The binder covers a surface of β-strands and flanking loops on a DUF4926 domain-containing protein from Cyanobacteriota. Hydrophobic side chains mingle there with threonines and acidic residues, and the 73-residue minibinder lays its second and fourth helices across them.

Target sequence: MTKHLKLLDSVAILKPVLNTRLTLVEPEYESVSSLPVGLVGTIVEVYDTGKECQYLVEFADSQGIEYAMAILKADEILVLQYELAVA

Starting binder: QSFEERLEEAADRSPFVRNLVLYKRIVETLERFLRENPEDVRQMSPEARRKFERIYRRARRRYEELYRILANQ

The two are predicted to dock like this:
């Protein structure tokens, strides 16, 4: 079994995340066509479906204002680890 | 039909409901984390704590805004 990614982990996406997989914070905000590889987001929910874990990842601008969220699988993200990550 | 399937069906029909549900779940998840993990919370770095507080404050504000809109319909 793959180990849990956990809340507040910073993660980078390993593939572009297309608009069809995004939840946009403003429903009429359609200018985001995809999120690029390497974009960093934060895990804000862990969702265990019984088959494999999924993660709600929130993407925020430099002001900390979230603009998009996506549900991603562990193999679509890379955990960015800091020194002695908060457990 | 599972709870997850019902949730996804409702969210697919309405972007408003999808956002309301997601923000509500984020708030509940973060509040549960605080209750169930006091040592982890105590040991959070200043940076992690600021990130938590920003995400929590934003999610709660957003949920309350959407809920108020729903309640006024």
């Amino acid at each position: 079994m793959t180990k849990h990614l956990k809340l507040l982990d910073s993660v980078a996406i390993l593939k572009p995340v297309l608009n069809t997989r995004l939840t946009l914070v403003e429903p009429e905000y359609e200018s985001v066509s995809s999120l690029p590889v390497g974009l960093v987001g934060t895990i804000v929910e862990v969702y265990d479906t019984g088959k494999e874990c999924q993660y709600l990842v929130e993407f925020a601008d430099s002001q900390g204002i979230e603009y998009a969220m996506a549900i991603l699988k562990a193999d679509e993200i890379l955990v960015l680890q800091y020194e002695l990550a908060v457990a | 039909q599972s709870f997850e399937e019902r949730l996804e069906e409702a969210a697919d029909r309405s972007p408003f409901v999808r956002n309301l549900v997601l923000y509500k779940r984020i708030v509940e998840t973060l509040e549960r984390f605080l209750r169930e993990n006091p040592e982890d919370v105590r040991q959070m770095s200043p940076e992690a704590r600021r990130k938590f507080e920003r995400i929590y404050r934003r999610a709660r504000r957003r949920y309350e805004e959407l809920y108020r809109i729903l309640a006024n319909q």

Every structure and binding outcome here comes from prediction, and none has been measured. Each mutant is built on and compared with the reference, meaning the best design so far.

## Position 29

Binder threonine 29 to valine alters a helix 2 residue that rests against the target's Leu7. Computed binding goes down, and threonine stays. The mutant cannot be placed reliably on the target. Valine is about the same size but lacks the hydroxyl, which suggests that the polar group matters.

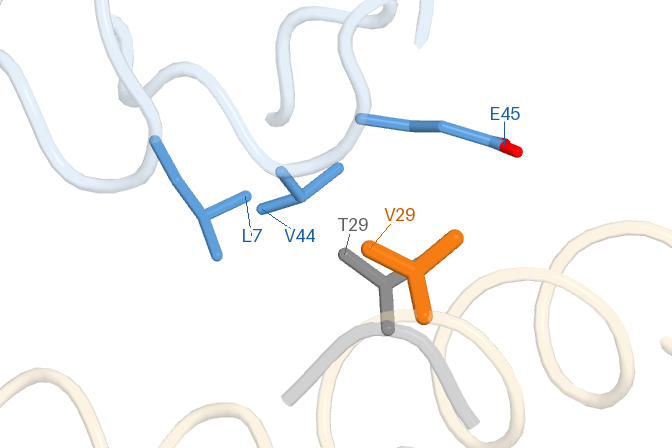
Threonine 29 to valine, with the old side chain gray, the new one orange, and target Leu7, Val44 and Glu45 blue. Dashes in these pictures mark polar contacts in a single prediction; the text follows the consensus of the predictions, so the two can differ.

## Position 40

Aspartate 40 to histidine changes a helix 3 residue with no lasting target contact. The swap is predicted to impair binding and is dropped. No dependable bound arrangement emerges, and the contacts do not explain why.

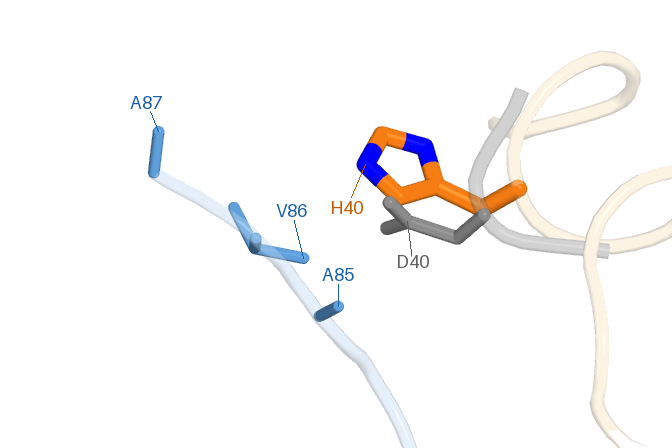
Aspartate 40 to histidine, near target Ala85, Val86 and Ala87.

## Position 19

Asparagine 19 to leucine replaces a helix 2 side chain that hydrogen bonds to the backbone of target Val25. This is expected to enhance affinity, and the mutant becomes the reference. Leucine packs against target Thr23 and Val25, so covering their nonpolar surface seems worth more than the hydrogen bond.

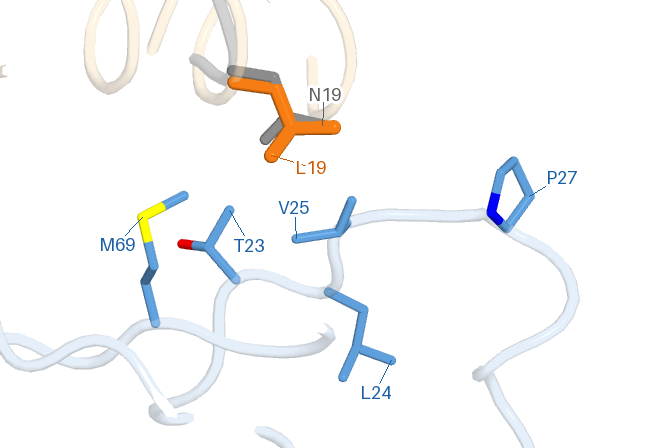
Asparagine 19 to leucine, with target Thr23, Leu24 and Val25.

## Position 58

In helix 4, arginine 58 to asparagine swaps a residue that lies against target Ile65 and forms a salt bridge with Glu66. Computed binding holds about level, so arginine remains. The asparagine hydrogen bonds to the backbone of target Gly64. Binder Arg62 gives up its bond to target Val25 and takes over the salt bridge, which may compensate.

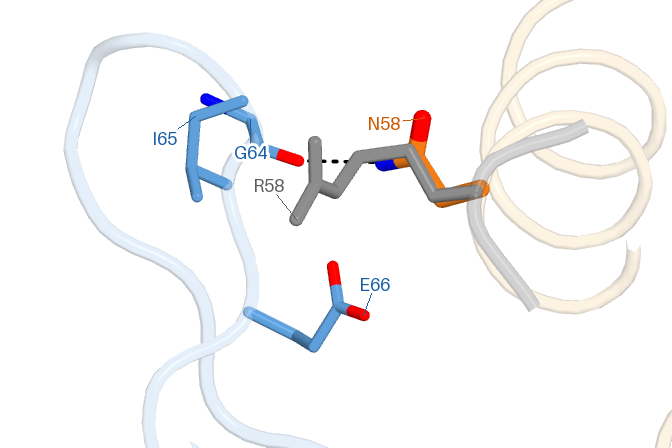
Arginine 58 to asparagine, with target Gly64, Ile65 and Glu66.

## Position 72

Asparagine 72 to alanine falls near the end of helix 4, with no consistent target contact. It is predicted to improve binding and is carried forward. Alanine makes no steady contact either, so the interface offers no explanation, though its stronger preference for helices might contribute.

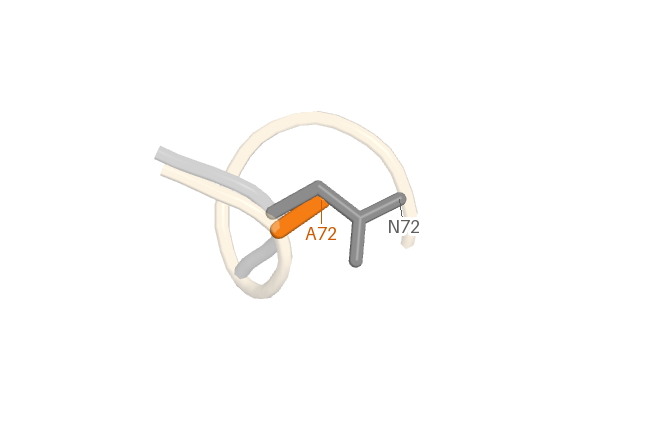
Asparagine 72 to alanine, with no target residue close enough to draw.

## Position 18

Arginine 18 to lysine changes a helix 2 residue that touches and hydrogen bonds to target Thr23. Expected affinity is essentially unchanged, and the reference keeps arginine. Lysine only grazes that threonine, suggesting that the fuller contact adds little.

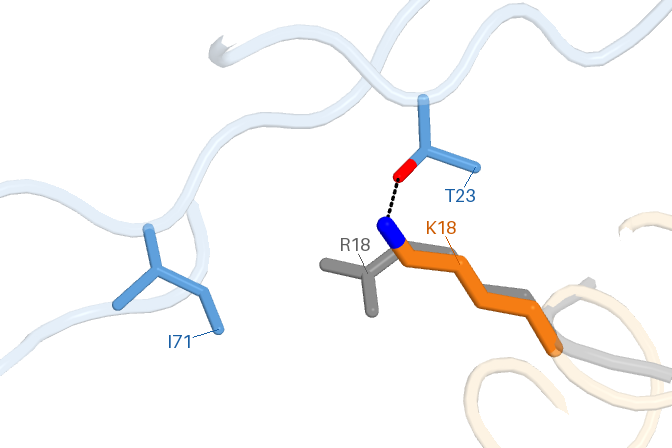
Arginine 18 to lysine, with target Thr23 and Ile71.

## Position 19 again

Leucine 19 to isoleucine reshapes the side chain lying on target Thr23 and Val25. Computed binding falls, so leucine stays. Isoleucine keeps only the Val25 contact, and binder Arg18 also stops packing on target Thr23. The site appears to read shape as well as hydrophobicity, favoring a branch farther from the backbone.

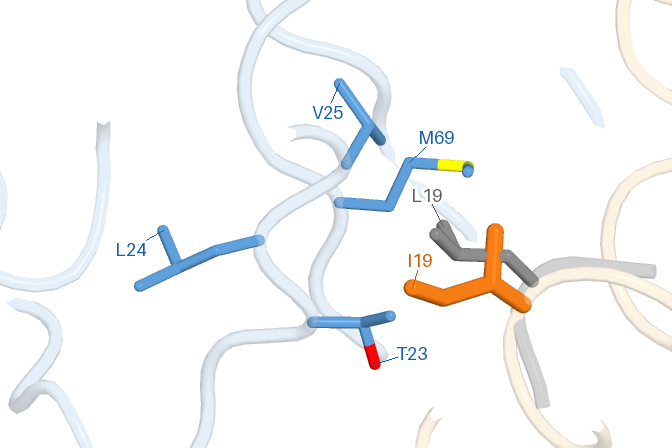
Leucine 19 to isoleucine, with target Thr23, Val25 and Met69.

## Position 33

Phenylalanine 33 to valine removes a helix 2 ring that contacts target Leu7 and Leu84. Predicted binding hardly moves, and phenylalanine is retained. Valine just brushes Leu7, so extensive packing here is probably dispensable.

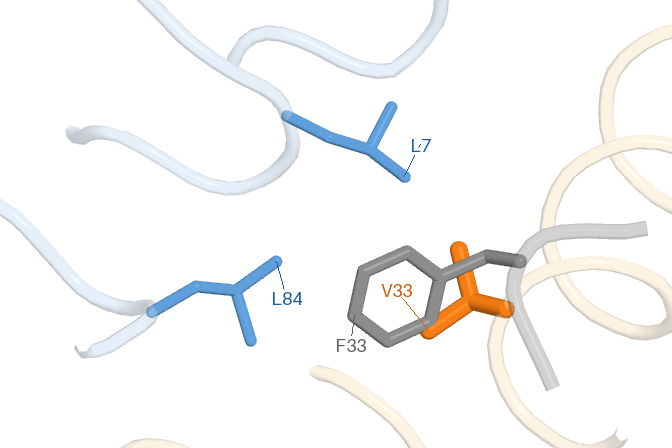
Phenylalanine 33 to valine, with target Leu7 and Leu84.

## Position 55

Isoleucine 55 to valine shortens a helix 4 residue seated on target Thr42 and Val44. The swap is expected to reduce affinity and is set aside. Valine touches target Leu8 instead, while binder Leu22, Tyr23 and Arg58 lose their packing on target Leu56, Glu66 and Ile65, respectively. Isoleucine's extra carbon may help seat both helices.

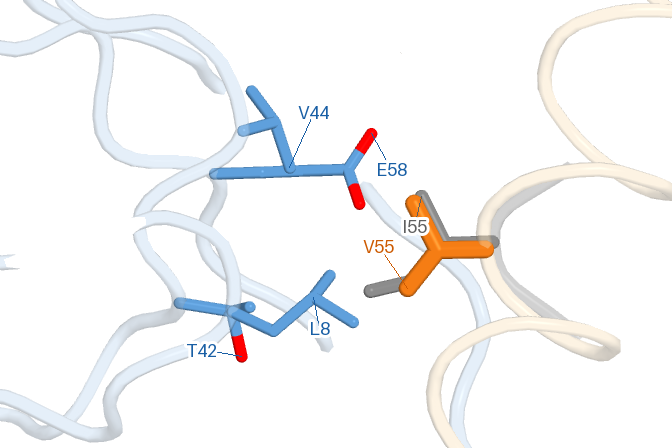
Isoleucine 55 to valine, with target Leu8, Thr42 and Val44.

## Position 52

Phenylalanine 52 to glutamate puts a charge in helix 4 where a ring leans on target Leu8. Computed binding goes up, making this the new reference. Glutamate lies against the same leucine. The ring is apparently unnecessary, but the contacts do not account for the gain.

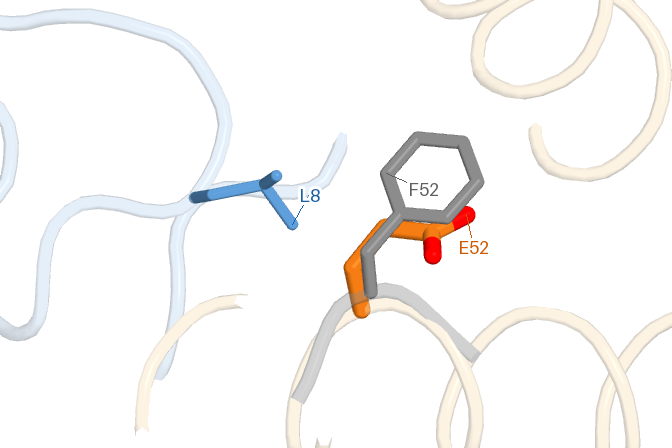
Phenylalanine 52 to glutamate, beside target Leu8.

## Positions 19 and 26

Leucine 19 to phenylalanine comes with isoleucine 26 to valine, both in helix 2. The leucine covers target Thr23 and Val25, and the isoleucine covers Val44 and Leu56. The pair is predicted to impair binding severely, and neither is kept. The model finds no convincing placement. Crowding by the ring or lost packing on the strands could be responsible, but this mutant cannot separate them.

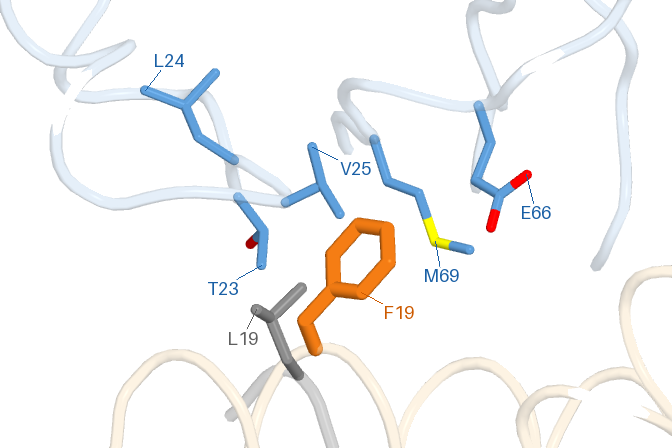
Leucine 19 to phenylalanine, with target Thr23, Val25 and Met69.

## Positions 48 and 52

Alanine 48 to lysine and glutamate 52 to alanine sit a turn apart in helix 4. The original alanine has no regular partner, while the glutamate touches target Leu8. Together they are expected to enhance affinity, and both enter the reference.

Binder Lys48 forms a salt bridge with target Asp9, despite the like charge of target Lys6 nearby. Binder Lys48, Ala52 and Leu30 all pack around target Leu8. The new charge pair and packing are plausible causes, though neither swap can be credited alone.

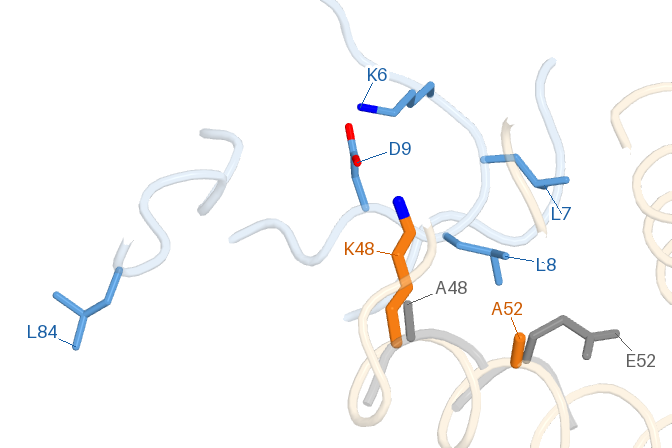
Alanine 48 to lysine and glutamate 52 to alanine, with target Lys6, Leu8 and Asp9.

## Positions 51 and 55

Lysine 51 to tryptophan accompanies isoleucine 55 to leucine in helix 4. The lysine hydrogen bonds to target Ser10 and the Leu8 backbone and touches Thr42, while the isoleucine rests on Thr42 and Val44. Computed binding drops sharply, and the reference stands.

Tryptophan trades the lysine's bonds for one to target Thr42 and lies against Gly64, which binder Arg54 no longer contacts. Leucine keeps isoleucine's partners. The lost hydrogen bonds may be to blame, but so may the altered shape at either position.

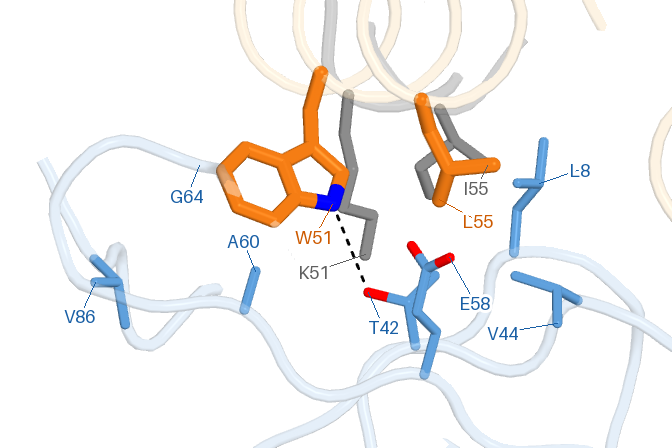
Lysine 51 to tryptophan and isoleucine 55 to leucine, with target Leu8, Thr42, Val44 and Gly64.

## Position 62

Arginine 62 to proline replaces a helix 4 residue that hydrogen bonds to the target's Val25 backbone and forms a salt bridge with Glu26. It is expected to reduce affinity and is not adopted. Proline makes no stable target contact, and binder Leu30 loses touch with target Leu7. The missing polar links are a likely cause, and proline can also distort a helix.

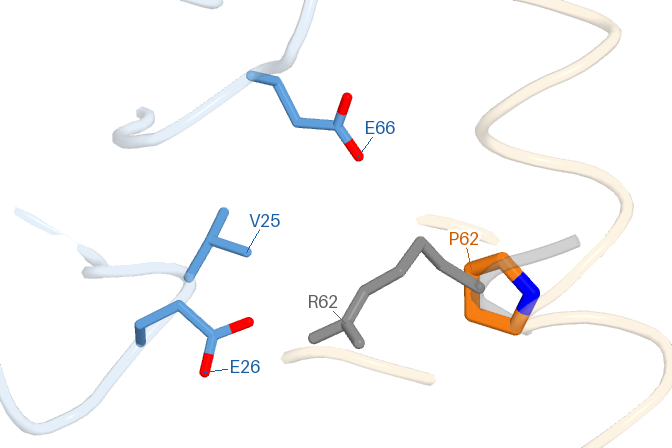
Arginine 62 to proline, with target Val25, Glu26 and Glu66.

## Positions 26 and 51

Isoleucine 26 to alanine is paired with lysine 51 to arginine. The isoleucine spans target Val44, Leu56 and Met69, and the lysine engages Leu8, Ser10 and Thr42. Computed binding goes down steeply, so both are discarded. The binder's position becomes uncertain. Lost hydrophobic packing is a reasonable suspect, although the arginine's share is unknown.

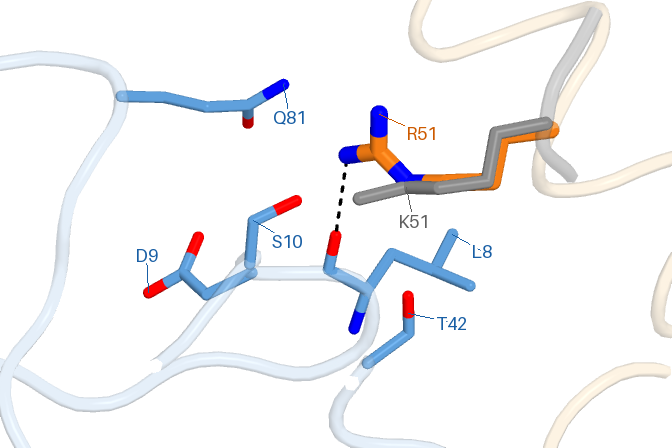
Lysine 51 to arginine, with target Leu8, Ser10 and Thr42.

## Position 62 again

Arginine 62 to alanine revisits the residue linked to target Val25 and Glu26. This is predicted to impair binding greatly, and arginine stays. Alanine has no persistent contact with the target. Because it suits helices well, the loss of arginine's interactions is the likelier problem with both replacements. The contacts do not explain why alanine fares worse than proline.

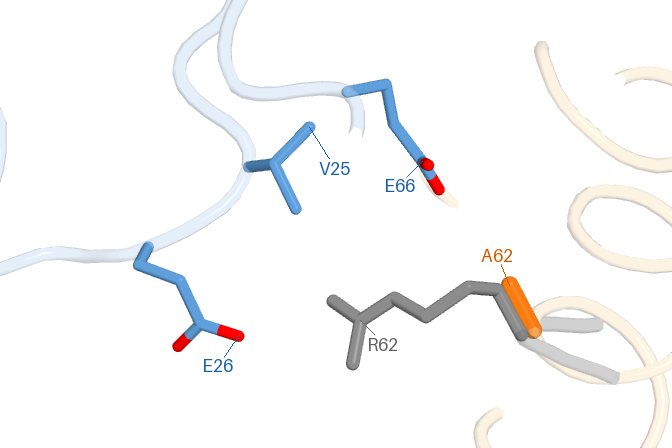
Arginine 62 to alanine, with target Val25, Glu26 and Glu66.

## Position 22

Leucine 22 to methionine changes a helix 2 residue nestled against target Thr23, Leu56 and Met69. Computed binding is about the same, and leucine remains. Methionine reaches the same partners, and the backbone of binder Ile26 gains a hydrogen bond to target Glu45. Either hydrophobic side chain seems to fill the space.

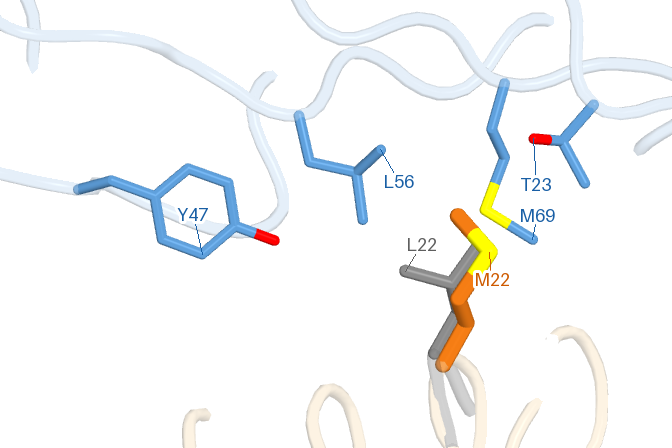
Leucine 22 to methionine, with target Thr23, Leu56 and Met69.

## Position 18 again

Arginine 18 to lysine is now made in the current reference, where arginine hydrogen bonds to target Thr23. Expected affinity stays level, leaving the reference as it is. Lysine also makes that bond, so the two appear interchangeable here.

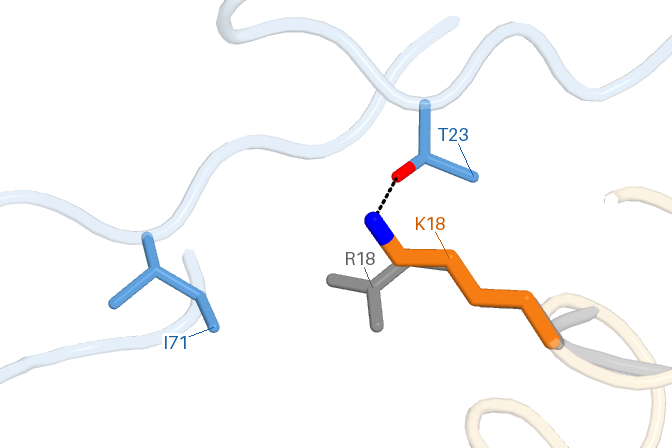
Arginine 18 to lysine, beside target Thr23 and Ile71.

## Position 26

Isoleucine 26 to alanine, on its own, trims the side chain over target Val44, Leu56 and Met69. It is expected to reduce affinity substantially and is rejected. Alanine loses those contacts and only skims target Glu45, probably leaving the hydrophobic patch unfilled. This swap could by itself explain the drop seen when it accompanies arginine at position 51.

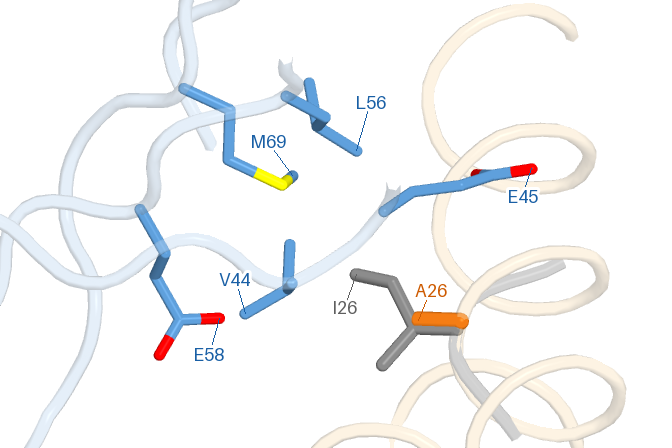
Isoleucine 26 to alanine, with target Val44, Glu45, Leu56 and Met69.

## What this surface favors

The best design carries asparagine 19 to leucine, alanine 48 to lysine, phenylalanine 52 to alanine and asparagine 72 to alanine. It is predicted to bind far better than the start, with a confidently modelled interface.

Final binder: QSFEERLEEAADRSPFVRLLVLYKRIVETLERFLRENPEDVRQMSPEKRRKAERIYRRARRRYEELYRILAAQ

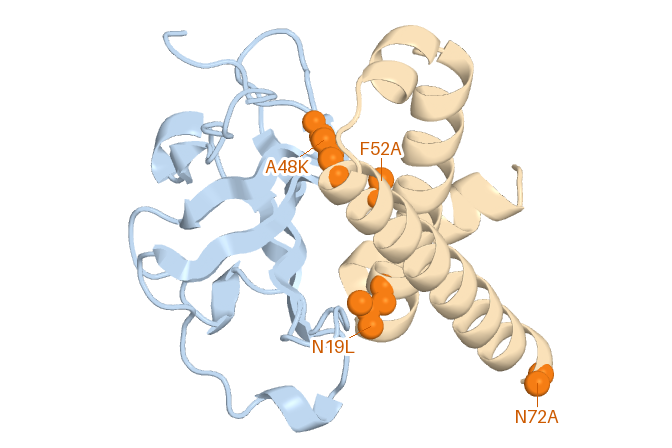
The final complex, with the target pale blue, the binder pale orange, and side chains that differ from the start as orange spheres.

The predictions favor a closely fitted hydrophobic center: binder Ile26 over target Val44, Leu56 and Met69, binder Ile55 on target Thr42 and Val44, and binder Leu19 against target Thr23 and Val25.

Around it, they favor long, positively charged side chains. The clearest case is binder Arg62, which reaches target Val25 and Glu26. Binder Lys48 by target Asp9 and binder Lys51 by target Ser10 fit the pattern, though both are tested only in paired swaps. Threonine is preferred to valine at binder position 29, where it hydrogen bonds to target Glu45 in the final model.

Binder positions 18, 22, 33 and 58 tolerate the swaps tried, and position 52 needs no aromatic ring. The predictions argue against shrinking Ile26 or Ile55, placing isoleucine at 19 or histidine at 40, and stripping Arg62 of its long, charged side chain.